# Design review of a minibinder against ADP-ribose pyrophosphatase

This site on ADP-ribose pyrophosphatase from Candidatus Pelagibacteraceae posed a mixed chemical problem: a patch of aromatic and small nonpolar residues lay among many lysines. A binder had to cover a greasy surface while accommodating the positive charge around it.

Target sequence: MKLDKCCHIYIYKKTDLEQKKRKVCKKCGFIDYKNPKIVAGSLVVKNKKILLCRRAIEPSYGKWTFPSGYLDANETPEEGAIREAKEEVNIKIKLKKLFIIFTVRKKNLIQFVFLADHVNKTYKPGIETLEAKYFSFDEIPWKYLAFPSVAYAIKKYKKLPKNLPIFHTFSKD

Starting binder sequence: GEEELDRIFDASFQMTDEEVIAAMRYLLDKYGKGNPKMDEAHAEARKAFDHPEEMTDDEILILLLYIIEPLLAQ

Computed backbone of the complex, before any changes:
Amino acid sequence: MKLDKCCHIYIYKKTDLEQKKRKVCKKCGFIDYKNPKIVAGSLVVKNKKILLCRRAIEPSYGKWTFPSGYLDANETPEEGAIREAKEEVNIKIKLKKLFIIFTVRKKNLIQFVFLADHVNKTYKPGIETLEAKYFSFDEIPWKYLAFPSVAYAIKKYKKLPKNLPIFHTFSKD
Amino acid sequence: GEEELDRIFDASFQMTDEEVIAAMRYLLDKYGKGNPKMDEAHAEARKAFDHPEEMTDDEILILLLYIIEPLLAQ
Repeated sequence: MKLDKCCHIYIYKKTDLEQKKRKVCKKCGFIDYKNPKIVAGSLVVKNKKILLCRRAIEPSYGKWTFPSGYLDANETPEEGAIREAKEEVNIKIKLKKLFIIFTVRKKNLIQFVFLADHVNKTYKPGIETLEAKYFSFDEIPWKYLAFPSVAYAIKKYKKLPKNLPIFHTFSKD
Repeated sequence: GEEELDRIFDASFQMTDEEVIAAMRYLLDKYGKGNPKMDEAHAEARKAFDHPEEMTDDEILILLLYIIEPLLAQ
């Protein structure tokens, strides 16, 4: 409570419970564990096309991705995916299952991507989205995808087996 | 073949930038000569060969994945 207003000054030192050095505030003792951040999003399908959003923000301004973003506190990955679809594209979706886990080691984050159906009839870009469009596989702008995880998910969806596994990979550290 | 391309695609996510660039050279050498579909891929790859420091890790990897895709589509 009062300590959450500390202007932290970090040092690296071992904690009492670990041999590993951590960033510890020398003023209040707060420990920055550097836990991974979670991104949740959805591969939304309608009439055999997939929904992509052209980014209005950095990184990868102007490039195409899924509706996705960081989880808020007290949010499940499913709730985050639904919220981001609403925020970025103004759509209502129904999640089918977790489809992709993609760990981005260099960015210390884990991406959860759900397969989803578009439930309502309309869609339009939110403030962080320049453009939203359904692509057939032949129309996918591979050169202008925003992140490698988007390419990964699209490729795995194209080769979708009848019994859907969770596809899991990670980036190099 | 298609199996090789799938293996390179899946493995690429764990490659260094140098390994990704080497994979681009390999694919362009093996599949690129006399193939007009690969002319743009050759042009795009030249930046990564000559000036990789001007590209992010993600941009380099996306370029490899872009090169692989038309080869898988046959």

All structures and binding effects described here were computed, and none was measured in a laboratory.

The 74-residue binder began with Phe9 and Phe13 from helix 1, and Leu61, Ile62, Leu65 and Tyr66 from helix 4, over the target patch that included Trp142, Pro148 and Tyr152. Acidic side chains met the surrounding lysines. Throughout, residues numbered above 100 belong to the target and the rest to the binder. Each round modified the best design so far and was compared with it.

Round 1. L61A+L65N made predicted binding weaker, and the starting design was kept. Ala61 still touched the target's Pro148, while Asn65 left that proline and lay against Trp142 and Ala151. Trading leucines for a methyl group and a polar amide probably covered the nonpolar patch less well.

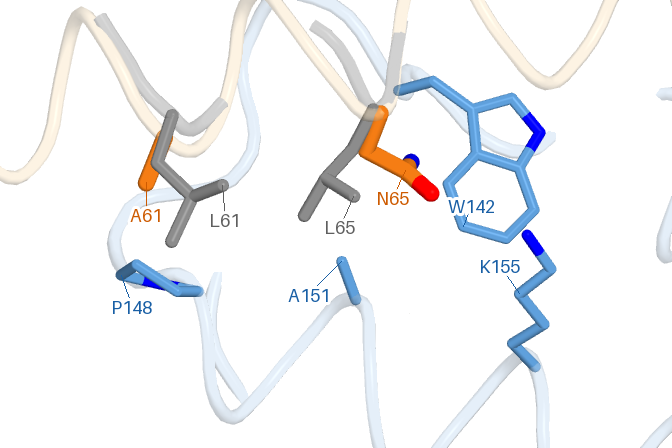
L61A+L65N, with old side chains in gray, new ones in orange, and the target's Trp142, Pro148, Ala151 and Lys155 in blue. The close-ups each come from a single predicted structure, whose polar contacts are dashed; the description keeps to bonds found in a majority of the models.

Round 2. With E40D+D57K+L72F, computed binding went down, and the set was dropped. Asp40 preserved the salt bridge to the target's Lys143, and Phe72 stayed against Lys155. The likeliest cost was the charge reversal at binder position 57, which removed the salt bridge to Lys106.

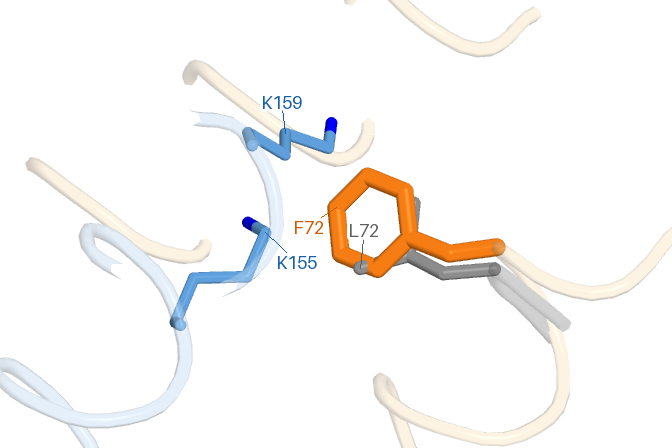
L72F beside the target's Lys155 and Lys159.

Round 3. T16S+R46Q+I62V left predicted binding about the same and was not adopted. The smaller Val62 still reached the target's Phe147 and Pro148, suggesting some latitude in size. Ser16 only grazed Lys172, where threonine had rested, and position 46 had no lasting contact either way.

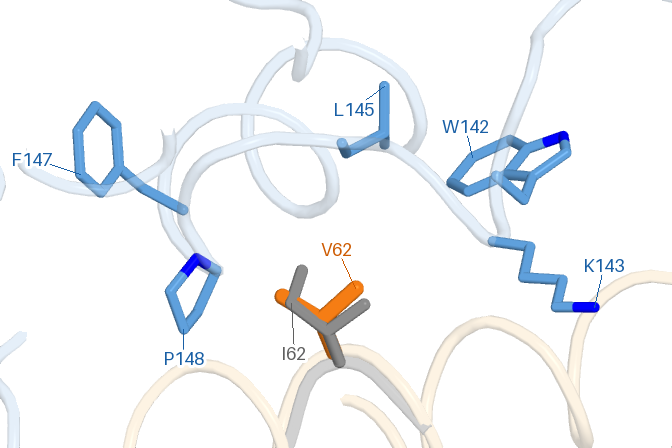
I62V among the target's Leu145, Phe147 and Pro148.

Round 4. E40D+E69M gave stronger predicted binding, and both substitutions were carried forward. Asp40 remained paired with the target's Lys143. Met69 gave up glutamate's salt bridge to Lys158, stayed on Trp142 and also met Lys155. A flexible nonpolar chain may suit the indole ring and the lysine's hydrocarbon stem better than a carboxylate, although neither substitution was tested alone.

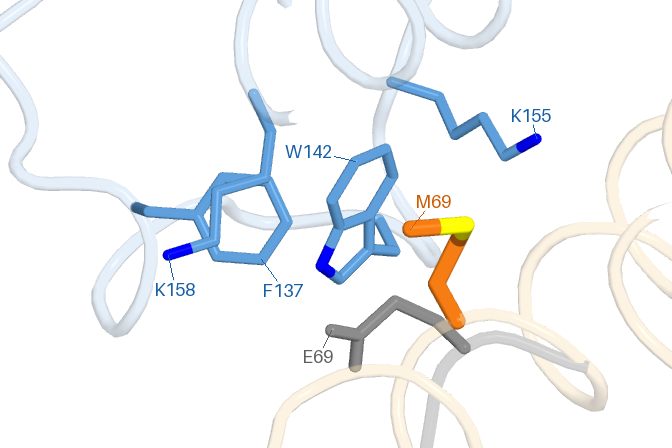
E69M near the target's Phe137, Trp142, Lys155 and Lys158.

Round 5. After Q14M+D17E, computed binding went down sharply, and both were discarded. Gln14 had hydrogen-bonded to the target's Thr169 and the backbone of Phe170, whereas Asp17 had no stable partner. Methionine lacks glutamine's amide, a plausible cause, but the variant could not be placed reliably enough to read its contacts.

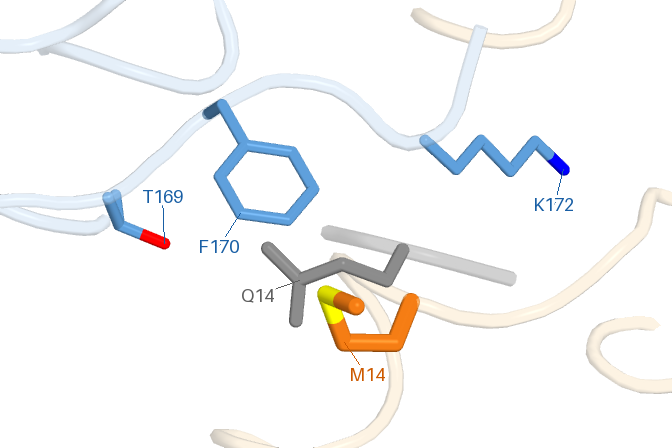
Q14M with the target's Thr169, Phe170 and Lys172.

Round 6. D6E+F13W made predicted binding far weaker and was rejected. Phe13 had nestled among the target's Phe102, Pro148 and Tyr152, and Asp6 had paired with Lys155 and Lys159. Since glutamate kept the charge, tryptophan's bulk was the more likely problem, though no trustworthy bound structure emerged to confirm it.

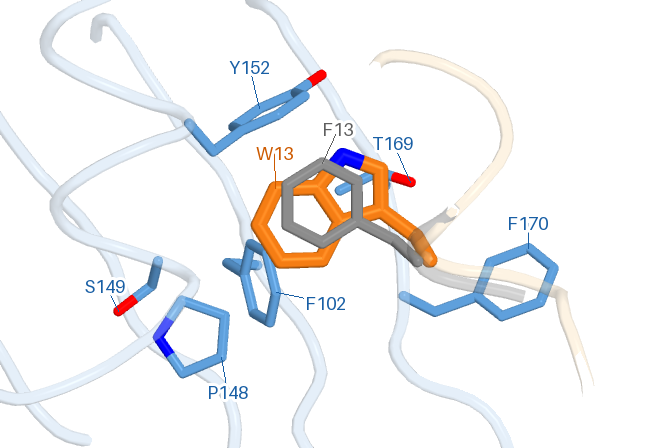
F13W overlaid on the earlier design's pose, among the target's Phe102, Pro148 and Tyr152.

Round 7. For F13Y+L72F, predicted binding was weaker, so neither was kept. Tyr13 retained phenylalanine's neighbors and added hydrogen bonds to the target backbone at Pro148 and Tyr152, while Phe72 leaned more fully on Lys155. Elsewhere, Asp40 lost Lys143 and Leu65 lost Ala151. The new bonds may not have repaid these losses and the cost of stripping water from a hydroxyl.

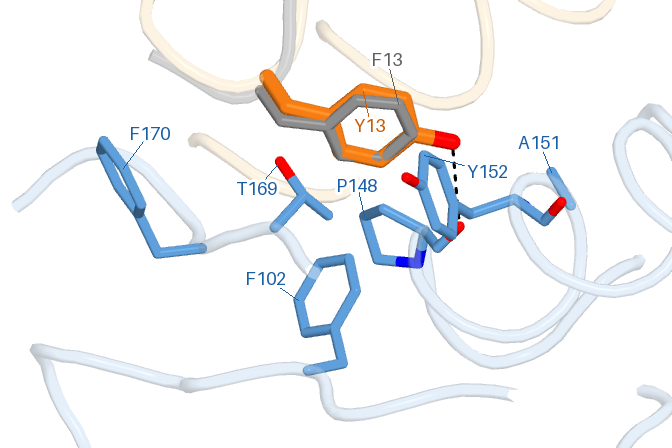
F13Y among the target's Phe102, Pro148 and Tyr152.

Round 8. D10I+D58A sent computed binding steeply down and was set aside. Asp10 had formed a salt bridge with the target's Lys156, and Asp58 had rested on Pro148. Removing acids beside so many lysines could have reduced the attraction, but the variant's placement was too uncertain to tell.

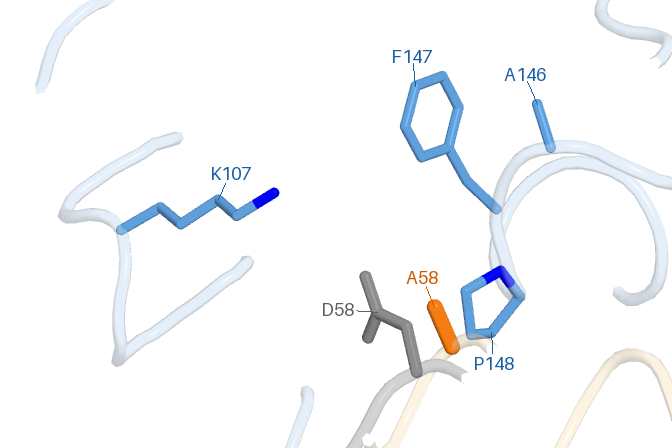
D58A overlaid on the earlier design's pose, near the target's Lys107, Phe147 and Pro148.

Round 9. With R46Q+L61H, computed binding went up, giving a new best design so far. His61 lay on the target's Pro148 as leucine had, and Gln46 stayed out of the interface. Asp58 gained a salt bridge to Lys107, while Gln14 lost its bond to Thr169 and its packing against Phe170. Histidine may have helped position the nearby Asp58, though its effect was not separated from that of R46Q.

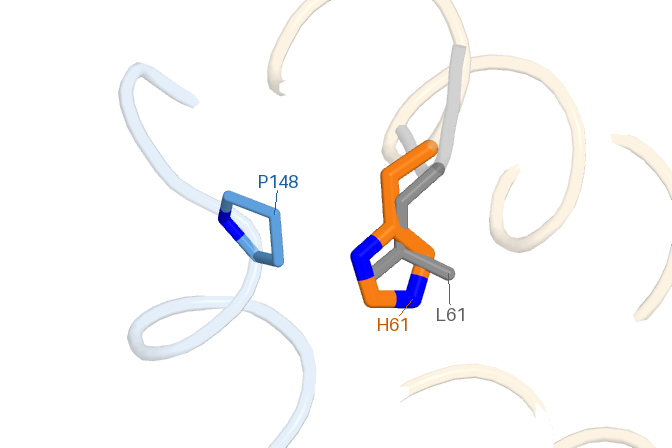
L61H beside the target's Pro148.

Round 10. A41G+L63V weakened predicted binding and was not retained. Neither position engaged the target before or after. Asp40 lost its salt bridge to Lys143, but Phe9, Asp10 and Gln14 gained contacts, so the interface offered no clear explanation. Glycine and valine favor helices less than the residues they replaced and may have loosened the fold.

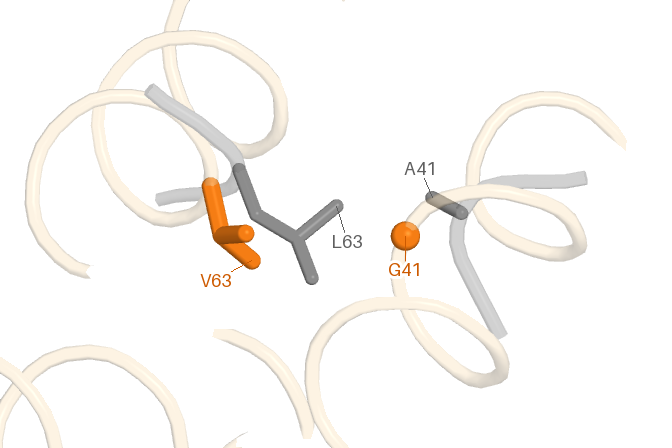
A41G+L63V in the binder, with no target residue close enough to draw.

Round 11. Under H61L+Y66D, computed binding went down, so His61 and Tyr66 stayed. Leu61 still met the target's Pro148, and Asp66 still touched Trp142 and Lys143, though a small acid probably covered tryptophan less well than a ring. Asp58 lost Lys107, and Ile62 shifted from Leu145 and Phe147 toward Lys143. Gln14's recovered contacts apparently did not compensate.

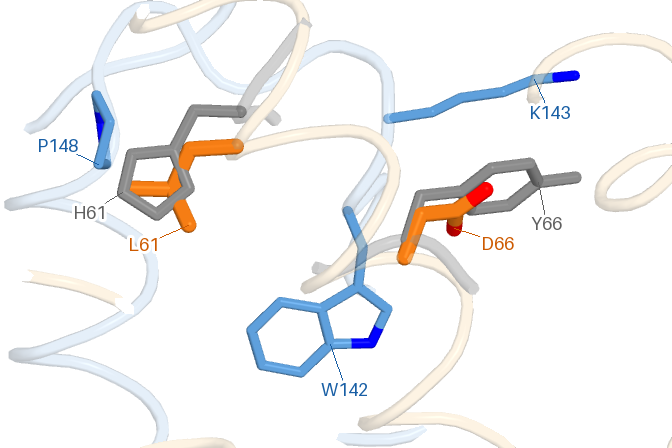
H61L+Y66D with the target's Trp142, Lys143 and Pro148.

Round 12. F13Y+M69E produced much weaker predicted binding and was discarded. Tyr13 again hydrogen-bonded to the target backbone, while Glu69 exchanged methionine's contact with Lys155 for the original salt bridge to Lys158. The drop exceeded that of round 7, consistent with a preference for methionine beside Trp142.

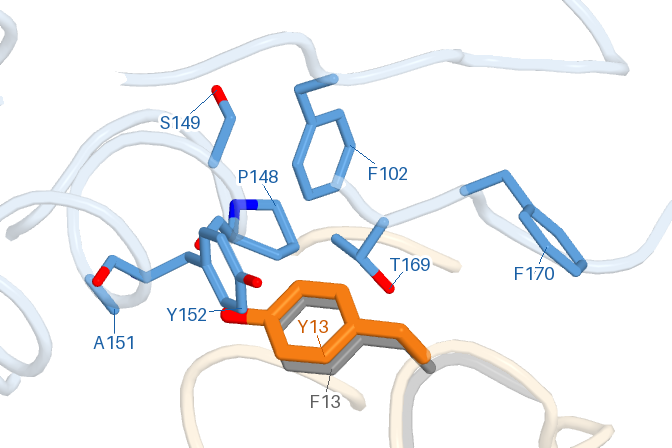
F13Y near the target's Phe102, Pro148, Ser149 and Tyr152.

Round 13. A45G+E54N+P70E made predicted binding stronger, and all three were carried forward. None of these positions had a steady target partner before or after. Elsewhere, Phe9 reached the target's Ala151, Gln14 settled back on Phe170, and Met69 reached Phe137. Replacing proline may have relaxed helix 4 beside Met69, but the contacts did not identify which substitution helped.

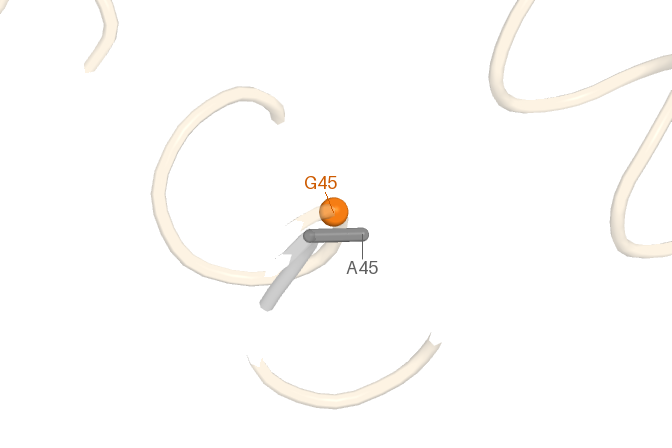
A45G in the binder, with no target residue close enough to draw.

Round 14. With D6Q+D58L, computed binding went down, and both aspartates were kept. Gln6 offered a hydrogen bond to the target's Lys155 in place of salt bridges to Lys155 and Lys159. Leu58 gained Phe147 but surrendered Lys107. Glu2 also parted from Lys159, and Met69 from Lys155. Lost charge pairing probably outweighed the added nonpolar contact.

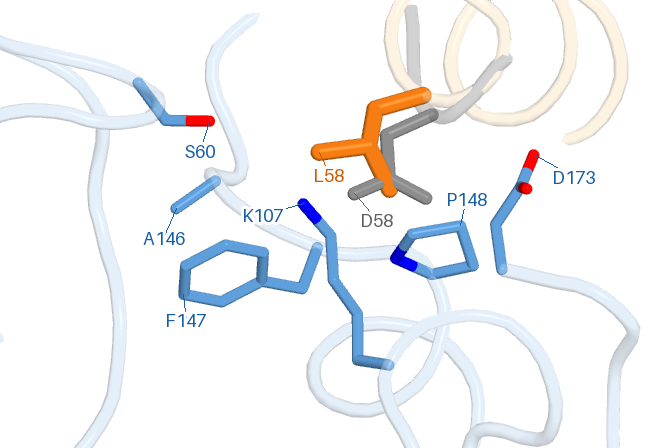
D58L near the target's Lys107, Phe147 and Pro148.

Round 15. T16S+I62L left computed binding essentially level, and the best design so far stood. Leu62 covered the target's Leu145, Phe147 and Pro148 just as isoleucine had, and position 16 only brushed Lys172 with either residue. As in round 3, another aliphatic side chain seemed acceptable at position 62.

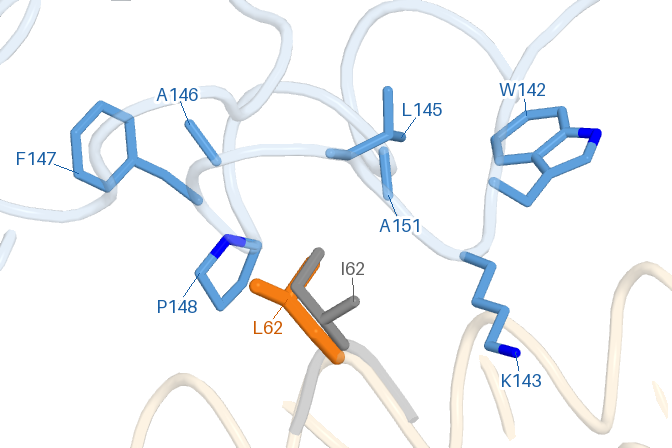
I62L among the target's Leu145, Phe147 and Pro148.

Round 16. F13Y+H61L+L71Y resulted in weaker predicted binding and was dropped. Tyr13 made its extra bonds to the target backbone, Leu61 stayed on Pro148, and Tyr71 found no partner. Leu65 lost Ala151. Every variant containing Tyr13 had fared worse, which pointed against the hydroxyl without isolating it.

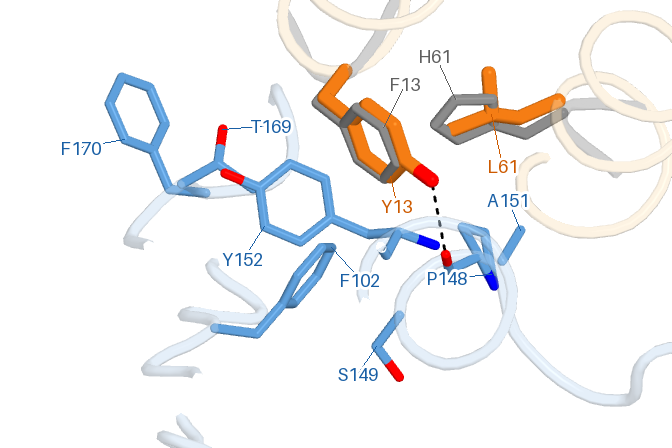
F13Y+H61L with the target's Phe102, Pro148 and Tyr152.

Round 17. After F9W+D10W, predicted binding was little changed, and the pair was not adopted. Trp9 traded the target's Tyr152 for Trp142, while Trp10 lay across Tyr152, Lys155 and Lys156. The larger rings may have offset the losses, which included the salt bridges from Asp10 to Lys156 and from Glu2 to Lys159.

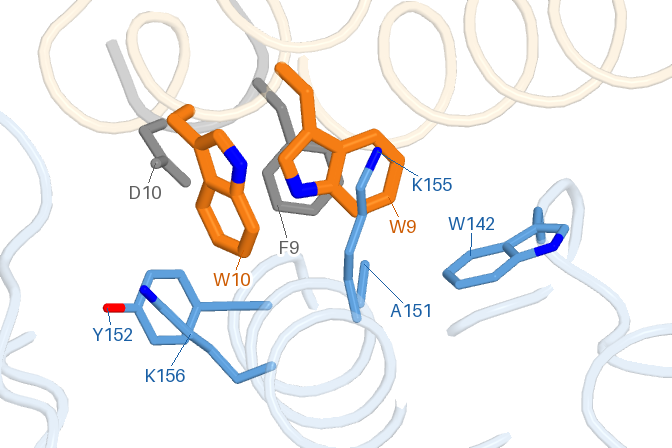
F9W+D10W beside the target's Trp142, Tyr152, Lys155 and Lys156.

Round 18. D6E+F13R+D58G drove computed binding far down and was rejected. Glu6 kept aspartate's salt bridges, but Arg13 held on to Tyr152 while losing the target's Phe102, Pro148 and Lys172. Gly58 lost Lys107 and scarcely reached Pro148, and Gln14 detached from Phe170. A charge at the nonpolar site and the missing acid probably both contributed.

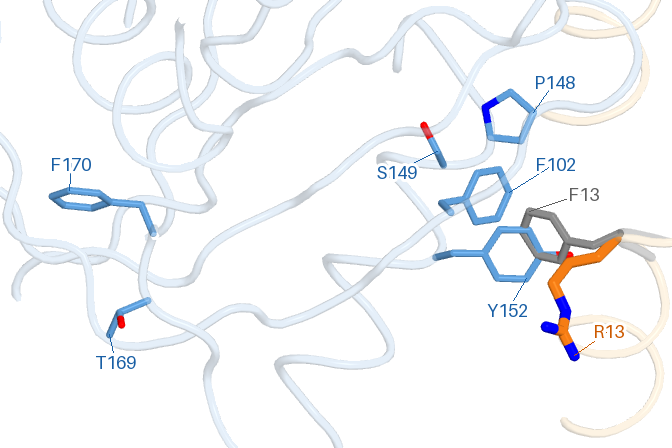
F13R among the target's Phe102, Pro148, Tyr152 and Phe170.

The best design overall came from round 13 and carried E40D+A45G+R46Q+E54N+L61H+E69M+P70E. Its predicted binding was far stronger than the starting design's, and its interface was modelled with confidence.

Final binder sequence: GEEELDRIFDASFQMTDEEVIAAMRYLLDKYGKGNPKMDDAHAEGQKAFDHPENMTDDEIHILLLYIIMELLAQ

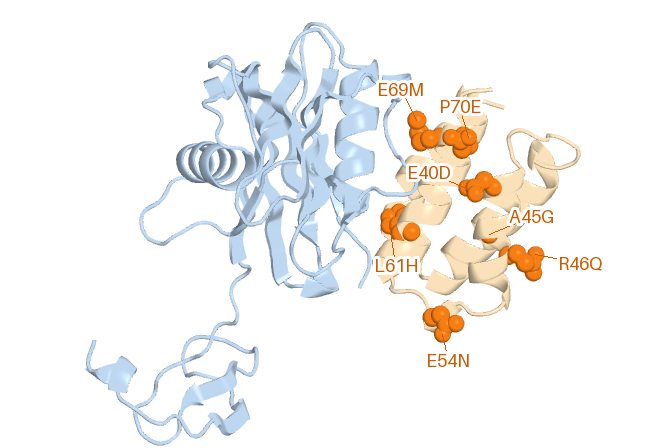
The final complex, with the target in pale blue, the binder in pale orange and side chains that differ from the start as orange spheres.

The predictions favored a largely nonpolar center with an acidic rim, though substitutions always came in groups and individual preferences remained inferences. The center called for phenylalanine at binder position 13 against the target's Phe102, Pro148 and Tyr152, with Gln14 bonding to the backbone of Phe170. Helix 4 did best with His61, Leu65 and an aliphatic residue at 62 around Pro148, and with Tyr66 and Met69 on Trp142. Position 9 accepted either aromatic residue tried.

At the rim, the predictions favored acids at binder positions 6, 57 and 58, facing the target's Lys155, Lys159, Lys106 and Lys107. Acids at 2, 10, 40 and 44 made further salt bridges, although Asp10 was replaceable when 9 and 10 both became tryptophan. The changes to avoid were larger or more polar residues at 13, loss of the amide at 14, small polar residues at 65 or 66, and neutralizing or reversing the acids at 6, 57 and 58.